Target, a BON domain-containing protein from Pyxidicoccus: MLPQHRVGRLRQLLATDPRTNLLDVQLRITGNRVFIAGRVESDSLRAAVEQVVREALPPEMQVVNNLSVTAYVP

Starting antibody Fv, numbered sequentially along its heavy (H:) and light (L:) chains: VH: EVQLEESGPELVKPGASVKISCKASGYTYTDADMNWLRQKPGQGLEWIGWVFASFTIYNEKFKDKATLTADTSSSIVYMHLSSLTSDDNAVYFCTRNDQETNKYYWGEGTLLTVSS VL: DILMTQTPLSLPVSLGDQASISCRSSQSVVDSDGDDNLEWYLQKPGQSPTLLIYKASNRASGVPDRFSGSGSGTDFTLKISRVEAEDLGVYYCFQEGDDVYTFGAGTKLEVK

The predicted pose of the binder on its target:
């Protein structure tokens, strides 16, 4: 896959990694920070998303995780 | 196609505050990140800041002037400008750079006039 | 903050001439992917700015081939091979290579 869309690559990774398997996570990169937003069903899933993203980034990039945890996922 | 619709012109007195809105339409899109810019009459463009969900980044020049917020349920982004003076006379633009598509969108601009 | 210096500030031309506008940043605008986060905008009189070039050298959709962007790191150039009347206006470079974004002061392209 061409690297011209790092956000798209991260979204694809979150969709395919067995720890996350998510399609609806919002991502934005500015400077050296990756901002994550959206809703997930548990604290463990929130942590898994951050871990998957962090593993895919160069060490100088920071992950800013704003995923909210909801007790009910419709 | 995404469109950015800004709130209409504002005429306010010195010392007042104003809240300018930018609504994104073309709802197949996830929550908008949004930039705010200004352009004083006959002058260049200045970047004010950026908002994405609850995250904000400000140009240091505008940290005490502008507050950016987002209403993700309605796809509306707001810019609150405080303690207005004639130095704040400008057209204010909202813009979006979609990092997944490399498409760029601009609002039509909101004219703010601070009159004595 | 990254300072963006545009030269010239005013560029009078005859229609049909080549035009060249320079933009220099005080720091590299290269992101972690190796892309130059440098854009060029044209603002025609009475209009909102429109995107011409993104990532230093890529023409935005609908932008004629006579516009080209070049450069990397800190030094960037916008060239117009044959200036047409519709190209008149103010050109801005804009960087988003840092989390605080900045514009150049603008270059007014006008008829001699």
């Amino acid at each position: 896959m061409l690297p011209q869309h790092r956000v798209g690559r991260l979204r694809q990774l979150l969709a395919t990694d067995p720890r996350t398997n998510l399609l609806d996570v919002q991502l934005r990169i500015t400077g050296n920070r990756v901002f994550i937003a959206g809703r997930v069903e548990s604290d463990s899933l929130r942590a898994a998303v951050e871990q998957v993203v962090r593993e895919a980034l160069p060490p100088e990039m920071q992950v800013v995780n704003n995923l909210s945890v909801t007790a009910y996922v419709p | 196609e995404v469109q950015l619709e800004e709130s209409g012109p504002e005429l306010v007195k010195p010392g007042a505050s104003v809240k300018i809105s930018c609504k994104a339409s073309g709802y197949t899109y996830t929550d908008a990140d949004m930039n705010w810019l200004r352009q004083k009459p006959g002058q260049g463009l200045e970047w004010i800041g950026w908002v994405f969900a609850s995250f904000t980044i400000y140009n240091e020049k505008f940290k005490d002037k502008a507050t950016l917020t987002a209403d993700t349920s309605s796809s509306i982004v707001y810019m609150h400008l405080s303690s207005l003076t004639s130095d704040d006379n400008a057209v204010y633009f909202c813009t979006r750079n979609d990092q997944e598509t490399n498409k760029y969108y601009w609002g039509e601009g909101t004219l703010l006039t601070v009159s004595s | 903050d990254i300072l963006m210096t545009q030269t010239p500030l005013s560029l009078p031309v005859s229609l049909g001439d080549q035009a060249s506008i320079s933009c220099r940043s005080s720091q590299s605008v290269v992101d972690s992917d190796g892309d130059d986060n440098l854009e060029w905008y044209l603002q025609k009189p009475g209009q909102s700015p429109t995107l011409l070039i993104y990532k230093a050298s890529n023409r935005a959709s609908g932008v004629p081939d006579r516009f080209s962007g070049s450069g990397s790191g800190t030094d960037f150039t916008l060239k117009i091979s044959r200036v047409e009347a519709e190209d008149l206006g103010v050109y801005y470079c804009f960087q988003e290579g840092d989390d605080v974004y900045t514009f150049g002061a603008g270059t007014k392209l006008e008829v001699k």

All structures and outcomes here come from computation, and none was measured.

## Mutant 1

The substitutions H:T30H, H:Q99I and L:D98H scored below the starting design, which remained the reference. H:Gln99 had touched target Val7, Arg28 and Ile29 and hydrogen-bonded to the Ile29 backbone, whereas the other two residues were peripheral. An isoleucine side chain cannot make that bond, but the mutant could not be placed reliably, leaving the cause uncertain.

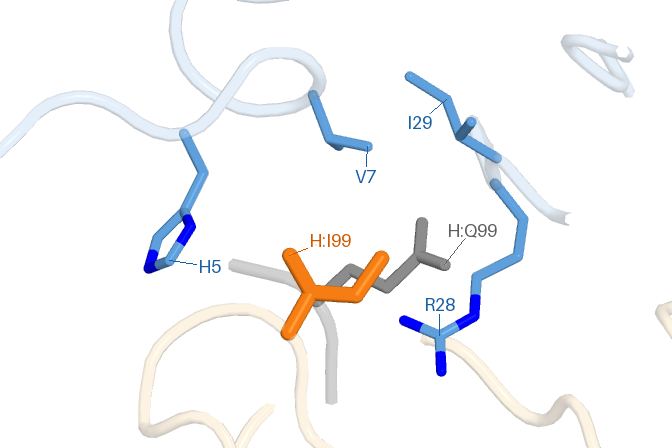
H:Q99I near target Val7, Arg28 and Ile29, with the old side chain gray, the new one orange and the target blue. Dashes in these pictures mark polar contacts in a single prediction; the description keeps to bonds found in a majority of the models.

## Mutant 2

H:I57R was predicted to be helpful and became the reference. Isoleucine had only grazed target Phe35, while the longer arginine lay against it. The pose also shifted, adding backbone hydrogen bonds from L:Ser32 to target Asn32 and from L:Asp98 to target Thr30, plus a salt bridge between L:Asp98 and target Arg33. Part of the benefit may therefore have been indirect.

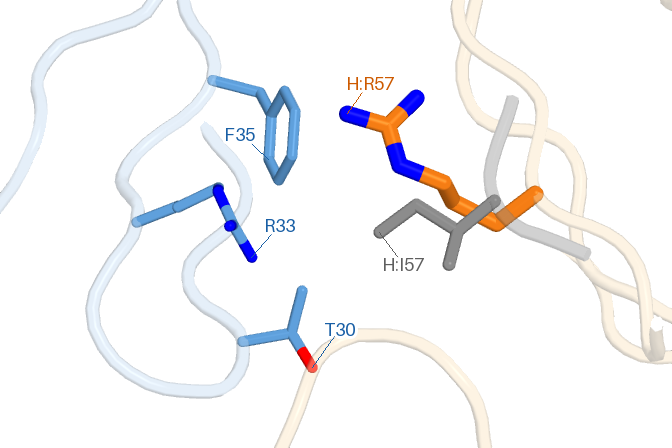
H:I57R beside target Thr30, Arg33 and Phe35.

## Mutant 3

H:E100L was predicted to be harmless, but was not kept. Leucine gave up glutamate's salt bridge to target Arg11 and backbone hydrogen bond to target His5. H:Asp31 paired with that arginine instead, perhaps compensating.

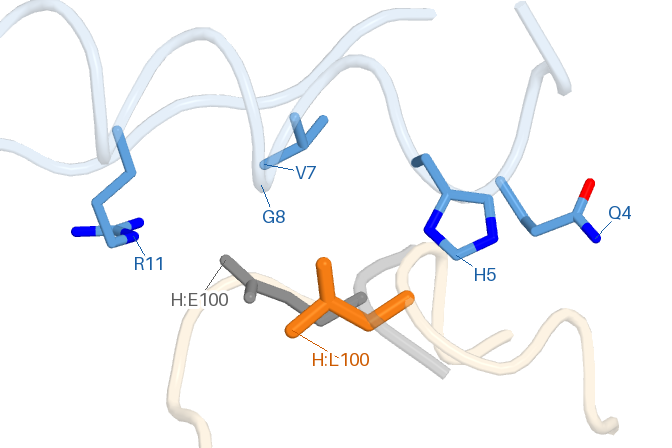
H:E100L with target His5, Val7 and Arg11.

## Mutant 4

Together, H:S54E, L:S32A and L:D33M scored above the reference and were carried forward. H:Glu54 kept the hydrogen bond to target Asn66 and added packing, while L:Ala32 lost serine's bond to target Arg6. L:Met33 made a backbone hydrogen bond to that arginine and nestled against target Pro58 and Met61, nonpolar partners suited to methionine. The Arg6 salt bridge passed from L:Asp33 to L:Asp35, so the likely gain was extra packing with the charge still paired.

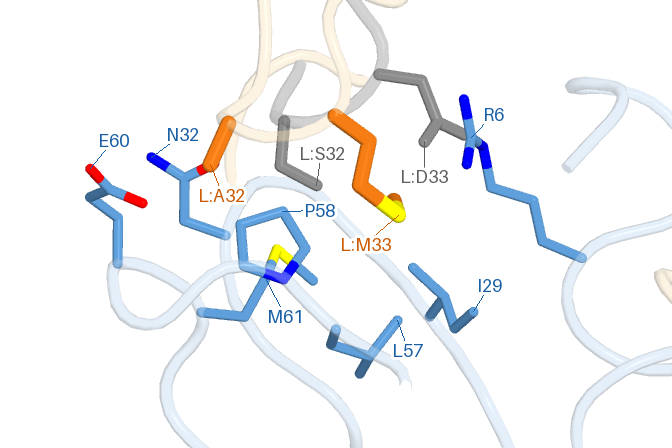
L:S32A and L:D33M among target Arg6, Asn32, Pro58 and Met61.

## Mutant 5

H:D33T, H:N102V and L:Y54F scored level with the reference, which stood. H:Thr33 replaced the salt bridge to target Arg28 with a hydrogen bond, and the other two residues still touched target Gln4. A neutral polar partner for Arg28 seemed adequate here.

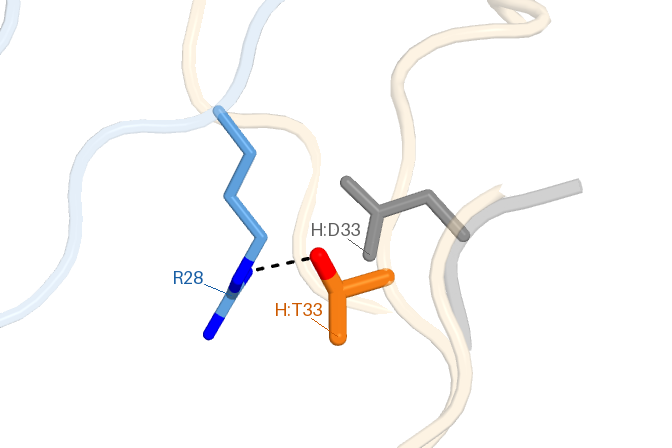
H:D33T beside target Arg28.

## Mutant 6

By the model, H:F52Y, H:E54K and L:D35N made binding far less likely. H:Tyr52 gained a hydrogen bond to the target Leu27 backbone but lost target Ala37, and H:Lys54 kept only its hydrogen bond to target Asn66. L:Asn35 let go of target Pro3 and Arg6. Losing the Arg6 salt bridge plausibly mattered, although no substitution was isolated.

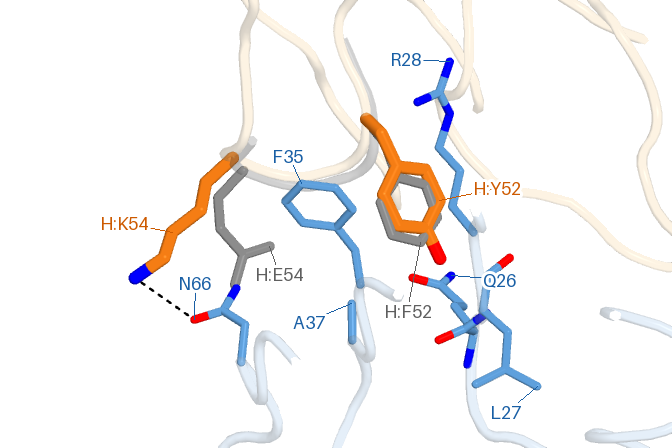
H:F52Y and H:E54K with target Leu27, Phe35, Ala37 and Asn66.

## Mutant 7

The combination of H:D31E, H:F52Y and L:D99E fell far below the reference. H:Glu31 loosened from target Gln26, and H:Tyr52 lost target Leu27 and Ala37 as well as Gln26. L:Glu99 retained its salt bridge to target Arg33, but neighboring L:Asp98 did not. H:F52Y was shared with mutant 6, suggesting, without proving, that the added hydroxyl fitted poorly.

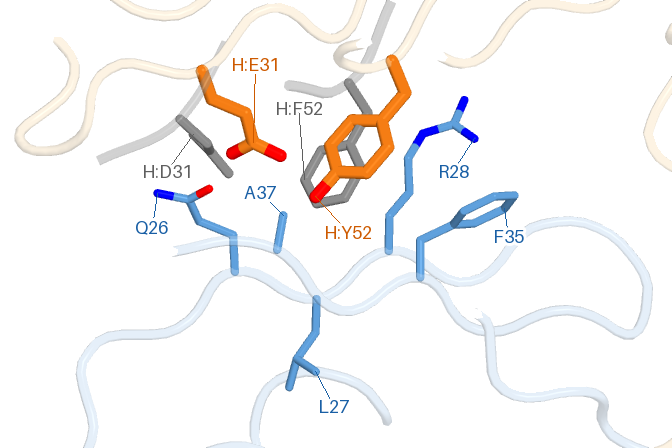
H:F52Y and H:D31E near target Gln26, Arg28 and Phe35.

## Mutant 8

H:D33I, H:A53F and L:D98E were predicted to be harmful. H:Phe53 gained contact with target Gln26 and Ala37, but H:Ile33 lost the salt bridge to target Arg28, and L:Glu98 lost its bonds to target Thr30 and Arg33. Preserving a charge, as L:D98E did, need not preserve its interactions.

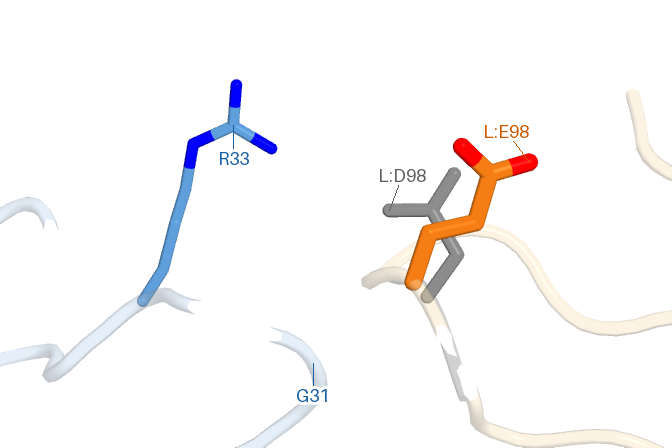
L:D98E with target Gly31 and Arg33.

## Mutant 9

H:T30K left the prediction essentially unchanged and was set aside. Threonine had merely brushed target Gln26, and lysine found no lasting partner.

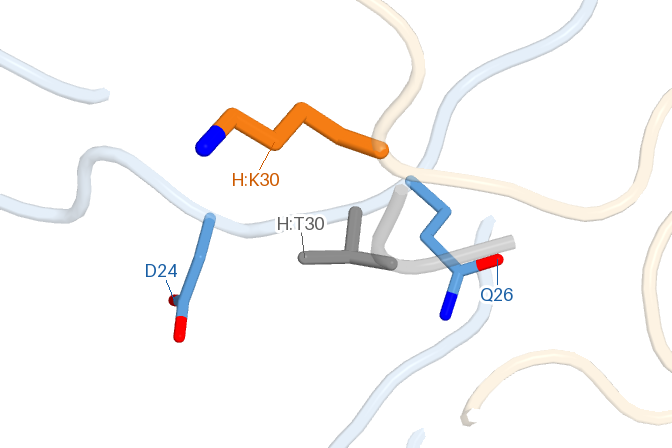
H:T30K near target Asp24 and Gln26.

## Mutant 10

H:N102D was predicted to be harmless. Aspartate stayed against target Gln4 and added a hydrogen bond to the target His5 backbone, but this was not enough to replace the reference.

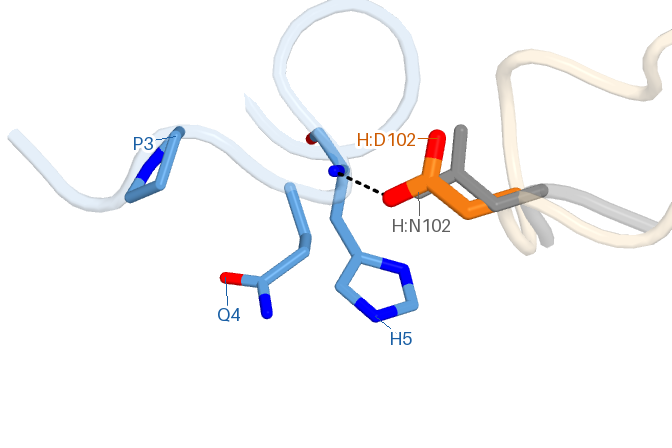
H:N102D beside target Pro3, Gln4 and His5.

## Mutant 11

L:Y101G scored below the reference. Tyrosine had hydrogen-bonded to target Arg28 and Thr30 and rested against the latter, whereas glycine has no side chain to offer. L:Glu96 picked up contacts with both residues, apparently an incomplete replacement.

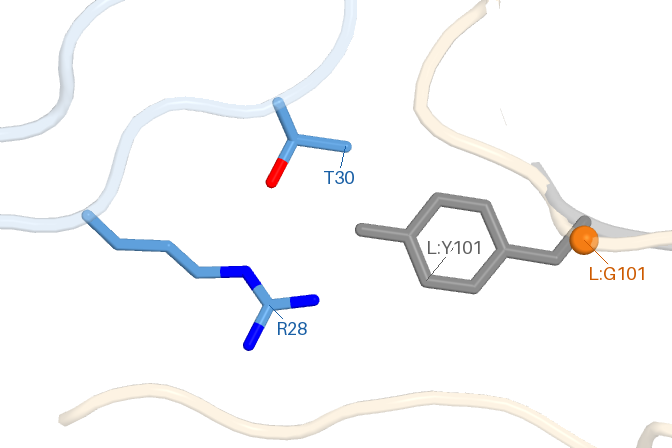
L:Y101G with target Arg28 and Thr30.

## Mutant 12

With H:D31Q, H:W50F and L:D31E, binding was far less likely by the model. The smaller ring of H:Phe50 touched target Thr30 instead of Phe35, and H:Gln31 left target Gln26. These losses may have outweighed the new salt bridge from L:Glu31 to target Arg6.

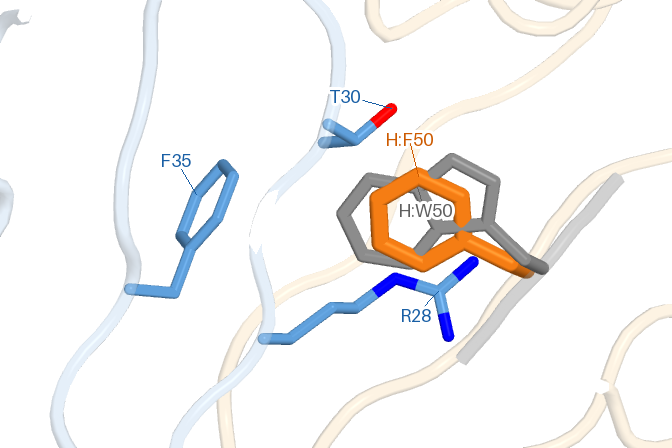
H:W50F beside target Arg28, Thr30 and Phe35.

## Mutant 13

H:N102Y scored about the same as the reference and was not adopted. Tyrosine added contact with target His5 and a hydrogen bond to the target Gln4 backbone. Having also accepted valine and aspartate, this position appeared permissive.

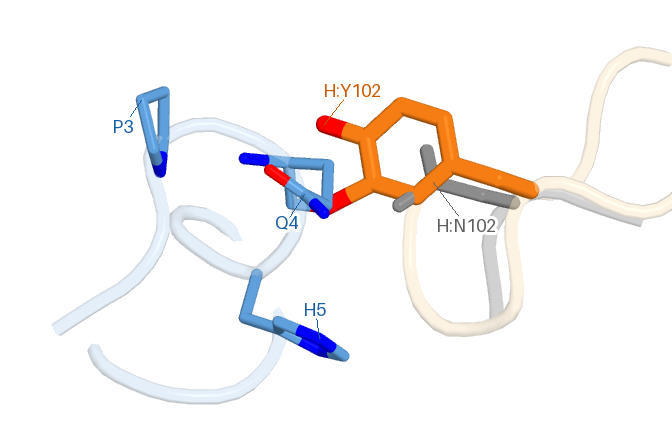
H:N102Y near target Pro3, Gln4 and His5.

## Mutant 14

L:D31N was predicted to be neutral, so the reference stayed. Aspartate had only skimmed target Gly31, while asparagine settled against it and hydrogen-bonded to its backbone. The contacts did not explain why this brought no gain.

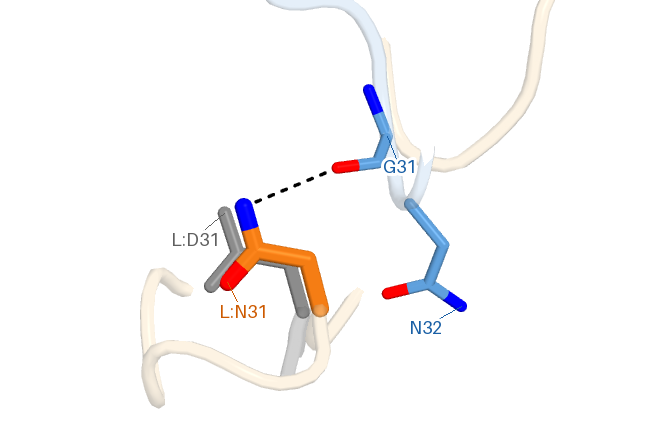
L:D31N with target Gly31 and Asn32.

## Mutant 15

H:Q99V was harmless by the model, though not retained. Valine kept target Val7 but lost target Arg28 and the bond to the Ile29 backbone. New contacts elsewhere, with target Met1 and Gln4, may have compensated. That bond was thus dispensable here, and a doubtful sole explanation for mutant 1.

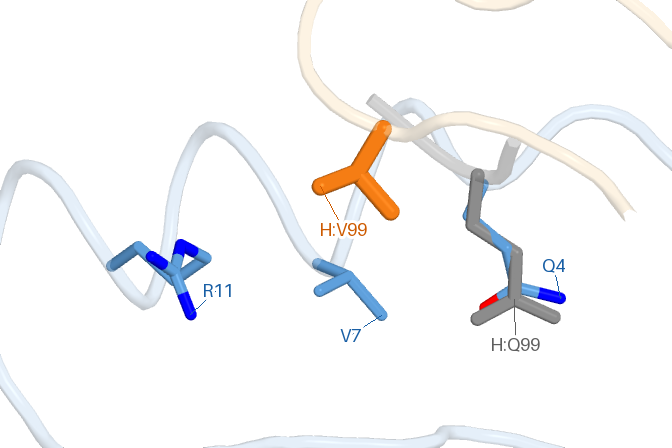
H:Q99V near target Gln4, Val7 and Arg11, with the old binder laid onto the new pose.

## Mutant 16

H:F52P, H:F55I and L:D99H were predicted to be very harmful. The phenylalanines had covered the target's strands around Phe35, and L:Asp99 had paired with target Arg33. Removing both rings and the charge probably undermined that surface, but no dependable pose emerged to confirm it.

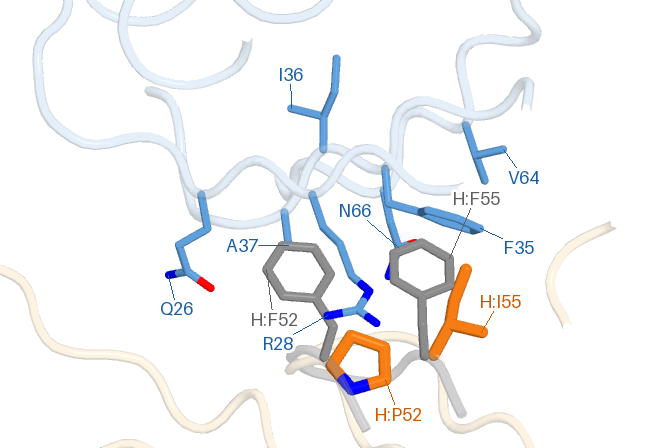
H:F52P and H:F55I laid onto the reference pose, near target Gln26, Phe35 and Val64.

## Mutant 17

H:T30K, H:A53V and L:V29L scored above the reference and replaced it. H:Lys30 formed a salt bridge with target Asp24, and H:Val53 pressed against target Gln26 and Ala37, which alanine had scarcely reached. L:Leu29 made no persistent target contact. Since H:T30K alone had been neutral, the gain presumably needed at least one of its companions.

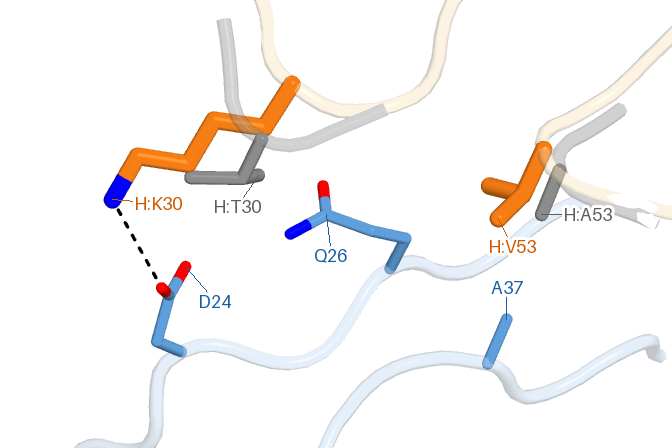
H:A53V and H:T30K with target Asp24, Gln26 and Ala37.

## Mutant 18

H:W50E, H:E100F and L:D99Q scored far below the reference. H:Glu50 traded tryptophan's packing against target Arg28 and Phe35 for a salt bridge to Arg28. H:Phe100 and L:Gln99 lost the bridges to target Arg11 and Arg33, respectively, and H:Phe55 slipped off target Phe35 and Val64. The new charge pair apparently could not offset such widespread losses.

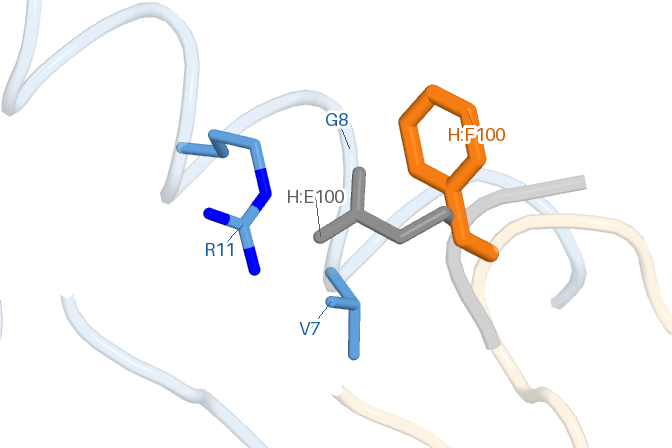
H:E100F beside target Val7, Gly8 and Arg11.

## The resulting design

The best design was mutant 17, which scored far above the start and had a confidently predicted interface. It carried H:T30K, H:A53V, H:S54E, H:I57R, L:V29L, L:S32A and L:D33M.

Its sequence: VH: EVQLEESGPELVKPGASVKISCKASGYTYKDADMNWLRQKPGQGLEWIGWVFVEFTRYNEKFKDKATLTADTSSSIVYMHLSSLTSDDNAVYFCTRNDQETNKYYWGEGTLLTVSS VL: DILMTQTPLSLPVSLGDQASISCRSSQSLVDAMGDDNLEWYLQKPGQSPTLLIYKASNRASGVPDRFSGSGSGTDFTLKISRVEAEDLGVYYCFQEGDDVYTFGAGTKLEVK

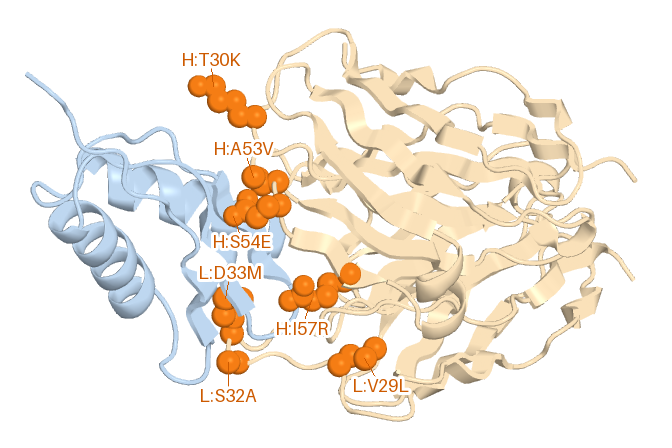
The final complex, with the target pale blue, the binder pale orange and side chains that differ from the start as orange spheres.

The predictions favored an aromatic cover over the strands around target Phe35, supplied by H:Trp50, H:Phe52 and H:Phe55 and flanked by H:Val53 and H:Arg57. They also favored a design with small L:Ala32 and nonpolar L:Met33 against target Pro58 and Met61.

Around these patches, the preferred design met target arginines with acids: H:Asp33 for Arg28, H:Glu100 for Arg11, L:Asp35 for Arg6, and L:Asp98 and L:Asp99 for Arg33. The first two were replaceable when another polar contact took over. L:Tyr101 supplied hydrogen bonds to target Arg28 and Thr30, H:Glu54 bonded to target Asn66, and H:Lys30 paired with target Asp24. H:Asn102 could vary widely.

The predictions argued against removing the L:Tyr101 side chain and, less directly, against dropping salt bridges to target Arg6 or Arg33. Above all, they favored leaving H:Trp50 and H:Phe52 alone: although these were only changed alongside other residues, every mutant altering either scored far lower, even when the replacement was another aromatic.